Biochemist: The target is a DUF1876 domain-containing protein from Actinomycetes: MHTTTWSVEIFIGEHEDHTHAEARLTTAKSGRELSGEGTARRNPSDPDVPEIGDELATARALSDLAHKLLETAADDIGSMTHERVHLYR

The starting nanobody, numbered sequentially, is: EVQLVESGGGLVQAGGSLRLSCAASGFTSSFTIFTWYRQAPGKEREWVAAIGSGGSTKYADSVKGRFTISRDNSKNTVYLQMNSLKPEDTAVYYCNVKIIDRGLELKSYWGQGTQVTVSS

This is the structural model for those sequences.
Amino acid sequence: MHTTTWSVEIFIGEHEDHTHAEARLTTAKSGRELSGEGTARRNPSDPDVPEIGDELATARALSDLAHKLLETAADDIGSMTHERVHLYR
Amino acid sequence: EVQLVESGGGLVQAGGSLRLSCAASGFTSSFTIFTWYRQAPGKEREWVAAIGSGGSTKYADSVKGRFTISRDNSKNTVYLQMNSLKPEDTAVYYCNVKIIDRGLELKSYWGQGTQVTVSS
Repeated sequence: MHTTTWSVEIFIGEHEDHTHAEARLTTAKSGRELSGEGTARRNPSDPDVPEIGDELATARALSDLAHKLLETAADDIGSMTHERVHLYR
Repeated sequence: EVQLVESGGGLVQAGGSLRLSCAASGFTSSFTIFTWYRQAPGKEREWVAAIGSGGSTKYADSVKGRFTISRDNSKNTVYLQMNSLKPEDTAVYYCNVKIIDRGLELKSYWGQGTQVTVSS
């Protein structure tokens, strides 16, 4: 059985009613680094609850990272075959 | 279709209590934030209490210690227990739900409101 471990770090910054999150993926062997970003903004007339700040921004950052990872897989396949690869979503 | 129906409003003497209910339907997301807002005549709508999907609560300073928000997920219903009511609490009370959908979009829905009148 072979296993590979990757790591994702979440960096969260808050300023006033804005939250920005970055999700950084590092592969153990290649050192390749991919990052996704997400934001969330609280309407000043709404209560300051974590679900519409840190958690939403983080979810968006992870979603962005997932899409970028898929794009990287498509590029790697195309590079190996010298053909354009179309991935279905 | 998302629907919110408030109930429990009425006329009460100062120092009295009321319990508001908000029955929610028309969504399946578990990522929801319920907030009670109120609007007095001639004033802007303001939030008074909120409860998140993780169960954490937040209260406006003007109601802290007097109001308690709670939710019953089995009934998809949110409550606002209002104690030690004051004439300044007189307002139309609105239930709001913010829903985070699968596209990670924050959507906001409102009930029609229930009148609370506190007489001196």

Structural biologist: All structures and binding effects here are computed predictions, not laboratory measurements.

Biochemist: In the binder's CDR3, Ile100 packs on the target's Leu56, and Leu104 on its Ala59 and Arg60. Do Ile100→Tyr and Leu104→Gln favour binding?

Structural biologist: They are predicted to disfavour it strongly, and no reliable complex emerges. Tyrosine may crowd the helix, or glutamine may be too polar. The starting sequence remains the working design.

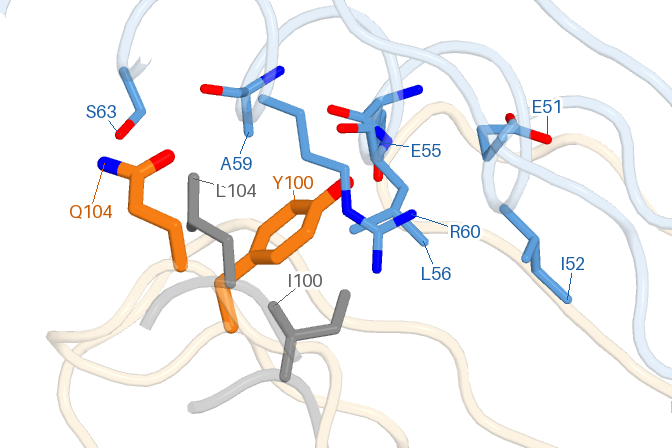
Ile100→Tyr and Leu104→Gln near target Leu56, Ala59 and Arg60, with old side chains gray, new ones orange and target residues blue. The close-ups each come from a single predicted structure, whose polar contacts are dashed; a bond that most other predictions lack is treated as absent in the text.

Biochemist: In CDR2, Gly52 grazes the target's Glu51, and Ser53 makes a backbone hydrogen bond to it. Are Gly52→Lys and Ser53→Asn favourable?

Structural biologist: Very unfavourable, the prediction says, with no dependable pose. Lysine may not fit where glycine sat. Neither is kept.

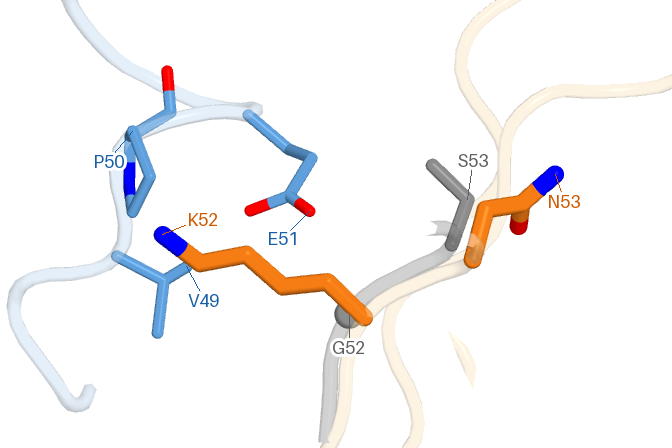
Gly52→Lys and Ser53→Asn overlaid on the earlier pose, near target Glu51.

Biochemist: Binder Ser56 brushes the target's Glu51, while Gly103 has no steady contact. Would Ser56→Gly with Gly103→Ala make the complex more or less stable?

Structural biologist: Less stable, as modelled, so both go. Their contacts hardly change, though binder Lys98 stops packing on target Asp46. The cause is unclear.

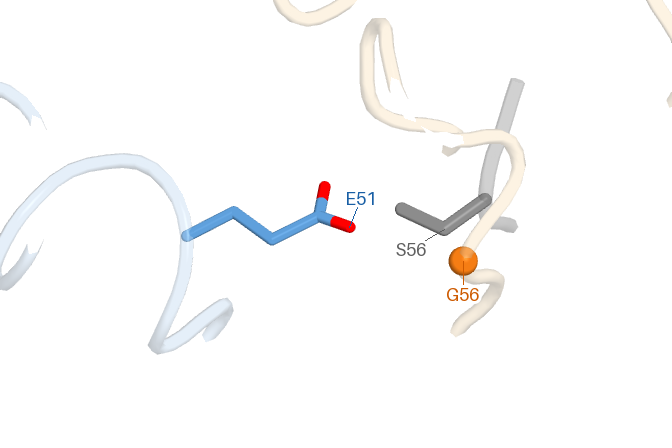
Ser56→Gly beside target Glu51.

Biochemist: How do Ser53→Arg and Ser56→Asn, both beside the target's Glu51, alter the interaction?

Structural biologist: The predicted interaction is enhanced, and both enter the working design. Arg53 keeps the backbone bond and adds a salt bridge to target Glu55, while Asn56 has no steady contact. Positive charge plausibly suits this acidic patch, though neither mutation is tried alone.

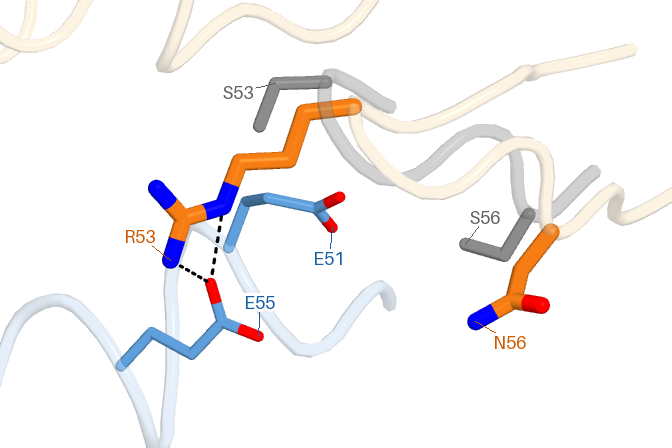
Ser53→Arg and Ser56→Asn near target Glu51 and Glu55.

Biochemist: Phe31 in CDR1 packs on those same two glutamates. Which way does affinity move with Phe31→Asp and Arg53→Ser?

Structural biologist: Sharply downward in the prediction, without a convincing pose. Removing a positive charge and adding a negative one probably invites repulsion. Both are dropped.

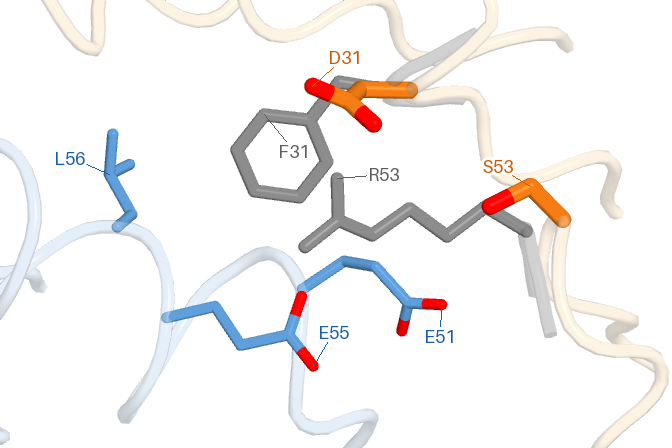
Phe31→Asp and Arg53→Ser overlaid on the earlier pose, near target Glu51 and Glu55.

Biochemist: Binder Gly55 has no steady contact. With Gly55→Arg, and Arg53→Ser replacing the bridging arginine, does the binder hold on as well?

Structural biologist: No, it is expected to hold far less well, and its placement is uncertain. The charge apparently cannot just be relocated, or the loop may need glycine. We keep neither.

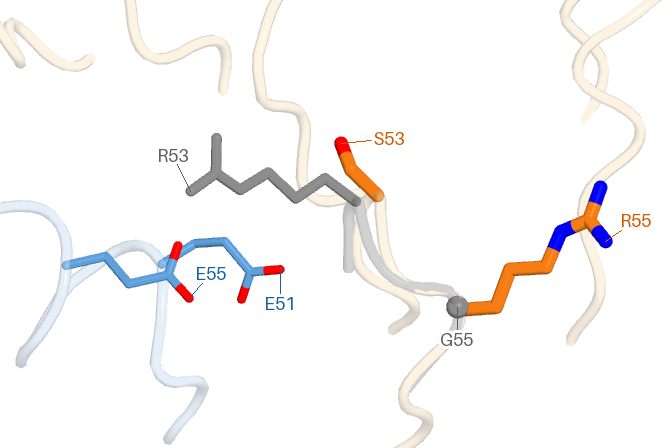
Arg53→Ser and Gly55→Arg overlaid on the earlier pose, near target Glu51 and Glu55.

Biochemist: Ile33 in CDR1 packs on target Val49 and Glu51; Lys98 in CDR3 forms a salt bridge with target Asp46. Do Ile33→Val and Lys98→Glu help or hurt binding?

Structural biologist: They hurt it greatly in the model and are discarded. Val33 touches target Val49 and Ile52, and binder Glu105 gains a bridge to target Arg60. But Glu98 puts negative charge beside Asp46, the likely problem.

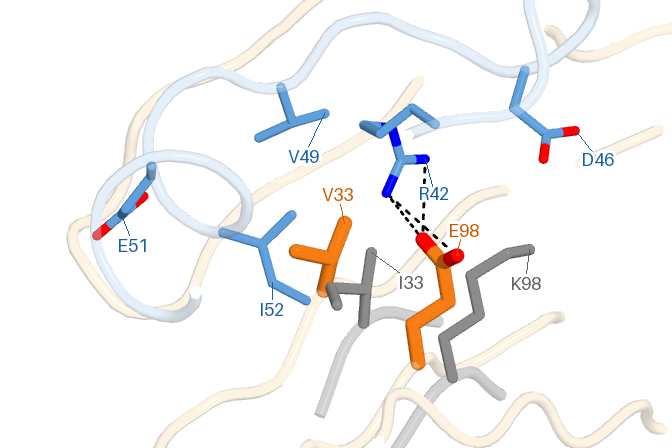
Ile33→Val and Lys98→Glu near target Asp46, Val49 and Ile52.

Biochemist: Binder Leu104 lies on target Ala59 and Arg60, and Leu106 on target Ile52. Are Leu104→Phe and Leu106→Trp favourable?

Structural biologist: They are computed to be highly unfavourable, leaving no trustworthy pose. The rings may be too bulky against the helix. Both leucines stay.

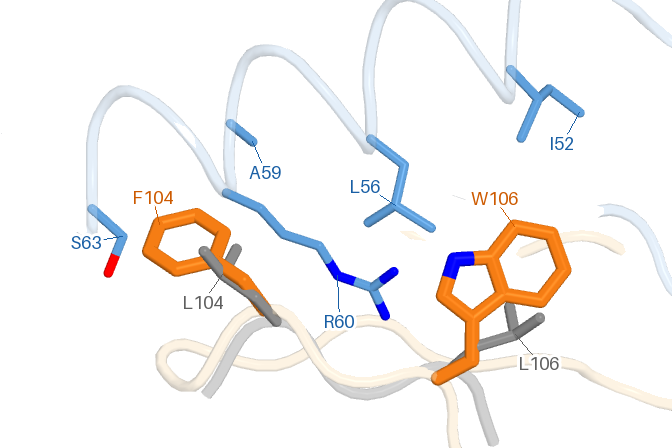
Leu104→Phe and Leu106→Trp near target Ile52, Ala59 and Arg60.

Biochemist: Back to the binder residues contacting target Glu51 and Glu55: how stable is the complex with Phe31→Asn and Arg53→Asn?

Structural biologist: About equally stable, by prediction, so the working design stands. Asn31 has no steady contact and Asn53 only skims Glu51. The contacts don't explain this tolerance, but neither the ring nor the salt bridge seems indispensable.

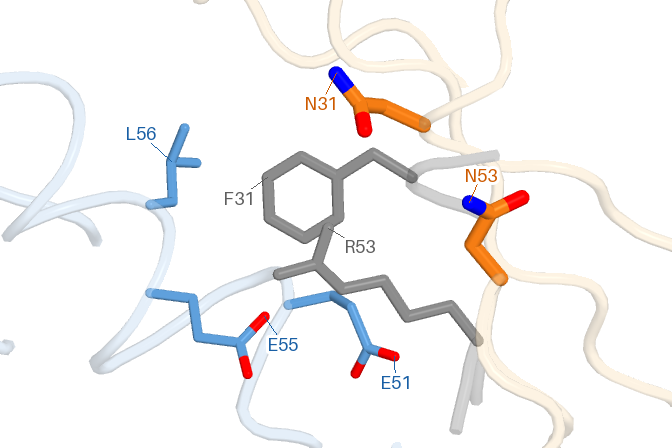
Phe31→Asn and Arg53→Asn near target Glu51 and Glu55.

Biochemist: Binder Arg53 pairs with target Glu55, and Lys98 with target Asp46. What do Arg53→Ser and Lys98→Arg do to the interaction?

Structural biologist: The modelled interaction is greatly diminished, with no credible pose, and both are rejected. Arginine's broader tip may fit poorly at 98, but losing Arg53 clouds that reading.

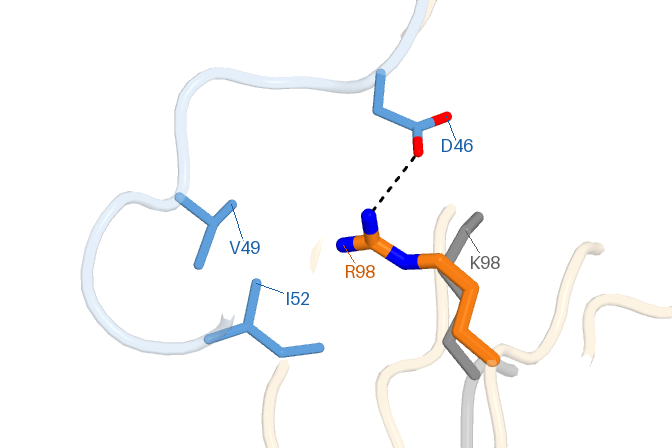
Lys98→Arg near target Asp46.

Biochemist: Binder Ile33 touches target Val49 and Glu51, and Leu104 both packs on target Arg60 and makes a backbone hydrogen bond to it. Where does affinity go with Ile33→Val and Leu104→Ile?

Structural biologist: Predicted affinity falls, so neither stays. Val33 again meets Val49 and Ile52 on the target. Ile104 keeps its packing but loses the hydrogen bond, perhaps because branching near the backbone shifts the loop.

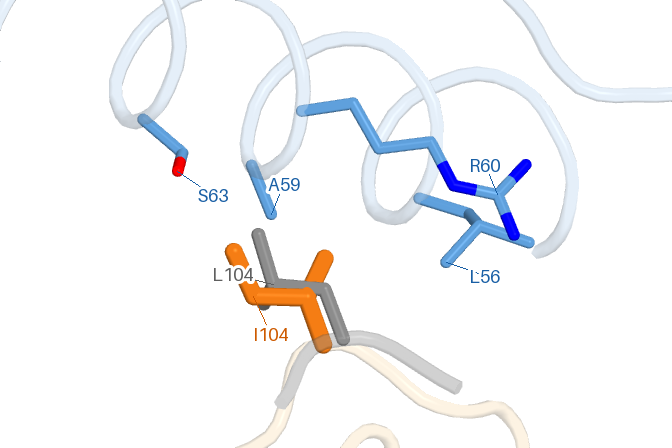
Leu104→Ile near target Ala59 and Arg60.

Biochemist: Take that same Ile33, and Gly52, which grazes target Glu51. Does the Ile33→Ala, Gly52→Ala variant hold on as well?

Structural biologist: Yes, even better in the prediction, and it becomes the working design. Ala33 packs on target Ile52, and Ala52 on target Glu51. Binder Thr32, Asn56 and Ile100 gain contacts, while Phe31 and Arg53 give up ones with Glu51. Together, the alanines may let the loops settle more snugly.

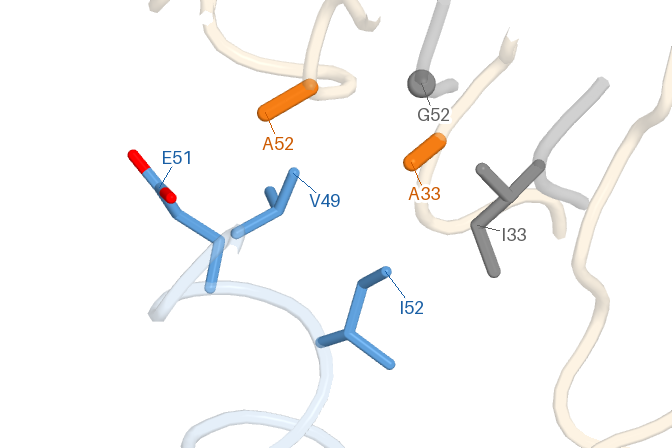
Ile33→Ala and Gly52→Ala near target Val49, Glu51 and Ile52.

Biochemist: Binder Thr35 rests on target Pro47, and Ile100 on target Glu55 and Leu56. Do Thr35→Tyr and Ile100→Tyr favour binding?

Structural biologist: They heavily disfavour predicted binding, and no clear pose remains. Both trials with Tyr100 fare this way, suggesting limited room, though each has a second mutation. Neither is retained.

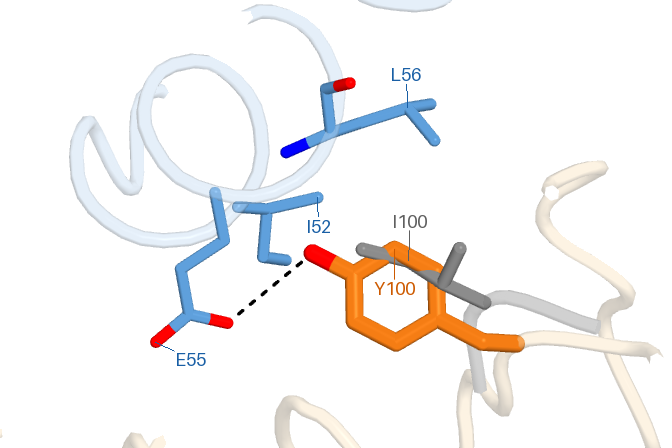
Ile100→Tyr near target Ile52, Glu55 and Leu56.

Biochemist: Binder Ala52 packs on target Glu51, and Lys98 bridges to target Asp46. Are Ala52→Gly and Lys98→Gly favourable?

Structural biologist: Very unfavourable, as computed, with no reliable complex, so both go. Earlier designs accommodate Gly52, making the lost lysine the likelier cause.

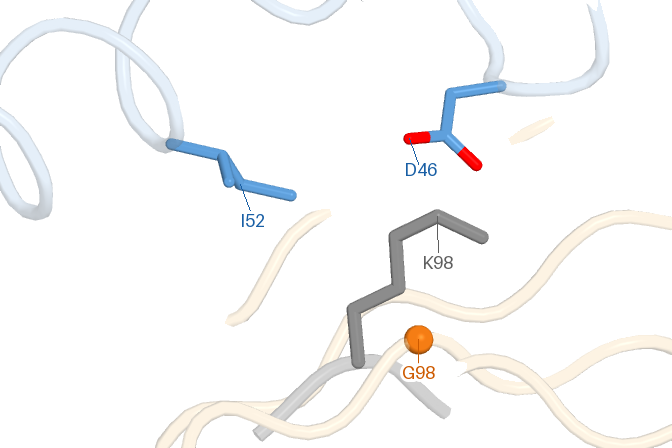
Lys98→Gly near target Asp46 and Ile52.

Biochemist: Binder Leu104 packs on the target's Arg60, and Glu105 now forms a salt bridge with it. Would Leu104→Lys and Glu105→Tyr raise or lower stability?

Structural biologist: Lower it, according to the model. Lys104 keeps only the backbone bond, and Tyr105 just brushes target Leu56. Losing packing and charge pairing probably costs grip. Both are dropped.

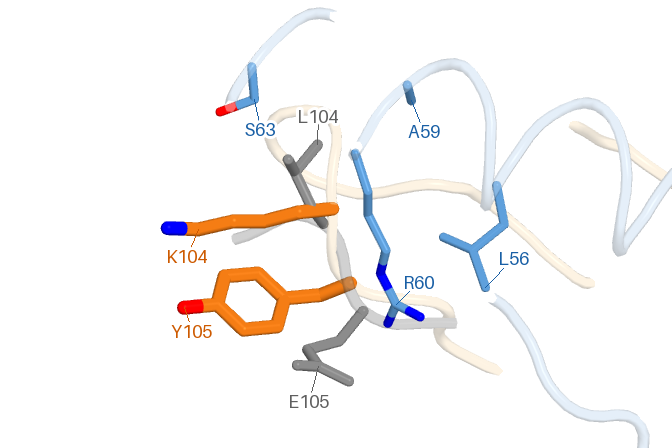
Leu104→Lys and Glu105→Tyr near target Leu56 and Arg60.

Biochemist: Binder Arg53 reaches target Glu55, and Leu106 touches target Ile52. How do Arg53→Lys and Leu106→Met change the interaction?

Structural biologist: It is predicted to weaken, so neither is adopted. Met106 touches both Ile52 and Leu56 on the target, but Lys53 has no steady contact. The lost bridge may matter, although the earlier Asn53 variant manages without it.

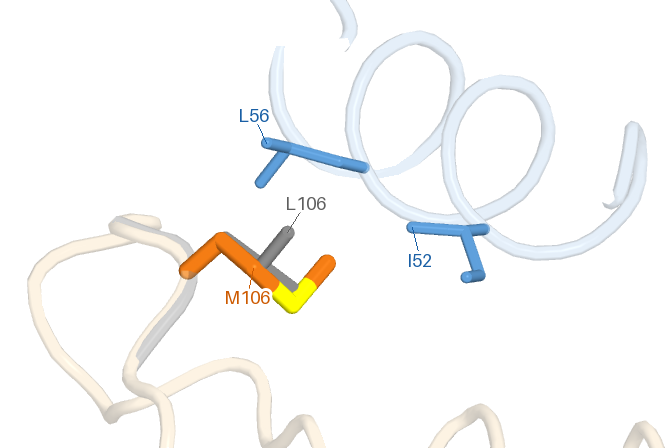
Leu106→Met near target Ile52 and Leu56.

Biochemist: For the binder leucines on target Ala59, Arg60 and Ile52, which way do Leu104→Met and Leu106→Gln move affinity?

Structural biologist: Steeply downward, as modelled, and the leucines remain. Met104 keeps its contacts and adds target Ser63, while Gln106 leaves target Ile52 for Leu56. A polar amide on that hydrophobic patch is the likelier liability.

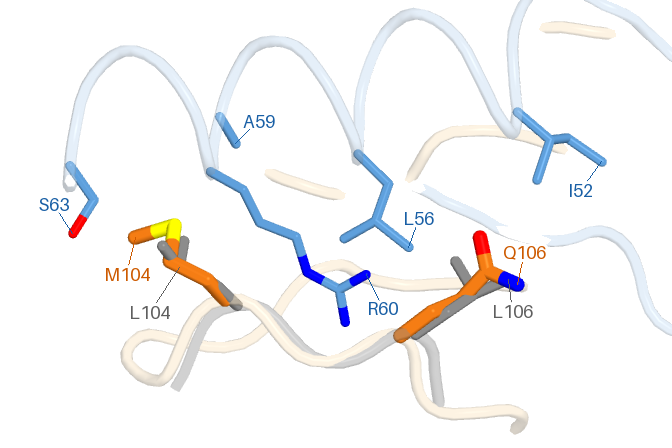
Leu104→Met and Leu106→Gln near target Ile52, Leu56, Arg60 and Ser63.

Biochemist: Binder Ala33 sits on target Ile52, and Glu105 pairs with target Arg60. Does the Ala33→Phe, Glu105→Lys variant hold on as well?

Structural biologist: No, its predicted hold is weaker, and it is set aside. Phe33 spreads over target Glu51, Ile52 and Glu55, but binder Thr32 loses Ile52, and Lys105 hardly reaches Arg60. Crowding or charge reversal could be responsible.

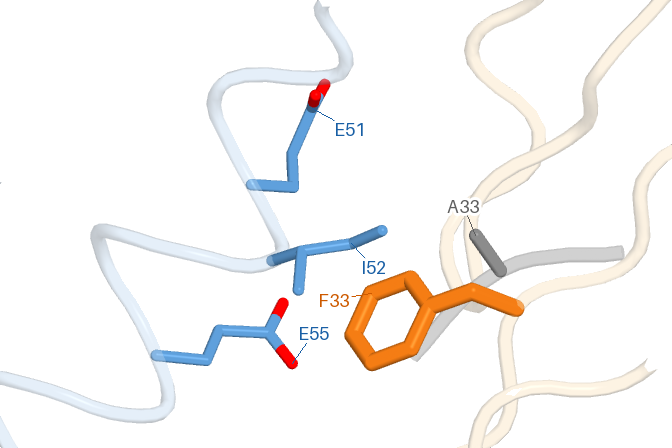
Ala33→Phe near target Glu51, Ile52 and Glu55.

Biochemist: With Ala33 on target Ile52, and Asn56 packing on and hydrogen-bonding to target Glu51, do Ala33→Ile and Asn56→Ser favour binding?

Structural biologist: They disfavour it in the prediction, and neither is kept. Ile33 still touches Ile52; Ser56 keeps the hydrogen bond but loses the packing, which may contribute.

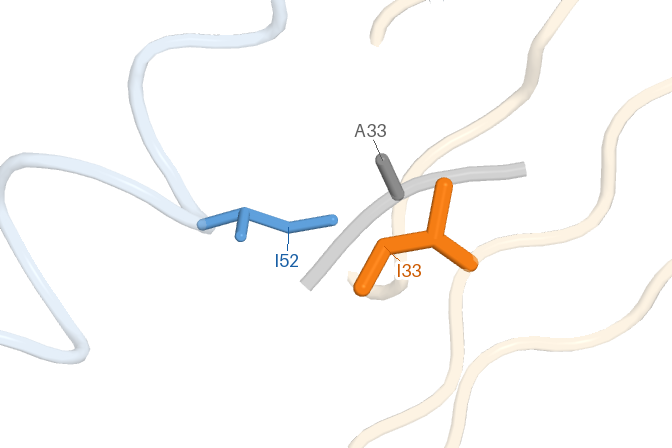
Ala33→Ile beside target Ile52.

Biochemist: Which design comes out best overall?

Structural biologist: The one carrying Ile33→Ala, Gly52→Ala, Ser53→Arg and Ser56→Asn. It is predicted to bind far better than the start, with moderate confidence in the interface: EVQLVESGGGLVQAGGSLRLSCAASGFTSSFTAFTWYRQAPGKEREWVAAIARGGNTKYADSVKGRFTISRDNSKNTVYLQMNSLKPEDTAVYYCNVKIIDRGLELKSYWGQGTQVTVSS

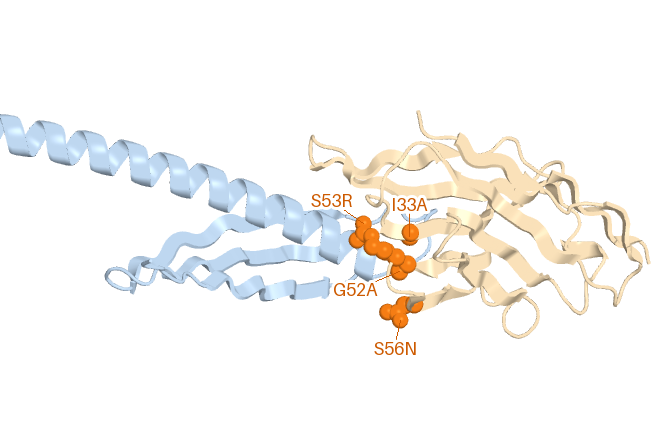
The final complex, target pale blue and binder pale orange, with side chains that differ from the start as orange spheres.

Biochemist: What does this target want from a binder?

Structural biologist: The predictions favour Lys98 against the target's loop residue Asp46, alongside framework Tyr37, which hydrogen-bonds to it. Binder Thr35, Trp47 and Ala50 cradle target Pro47. Along the target helix, they favour aliphatic Ile100, Leu104 and Leu106, with acidic Glu105 facing target Arg60. Around target Glu51, Ile52 and Glu55, they favour the binder's paired alanines at 33 and 52, with Asn56 and a helpful but replaceable Arg53.

Since mutations come in pairs, individual effects remain inferences. Still, the predictions argue against acids facing the target's acids, replacing Lys98, putting aromatic rings at binder positions 33, 35, 100, 104 or 106, and making either CDR3 leucine polar.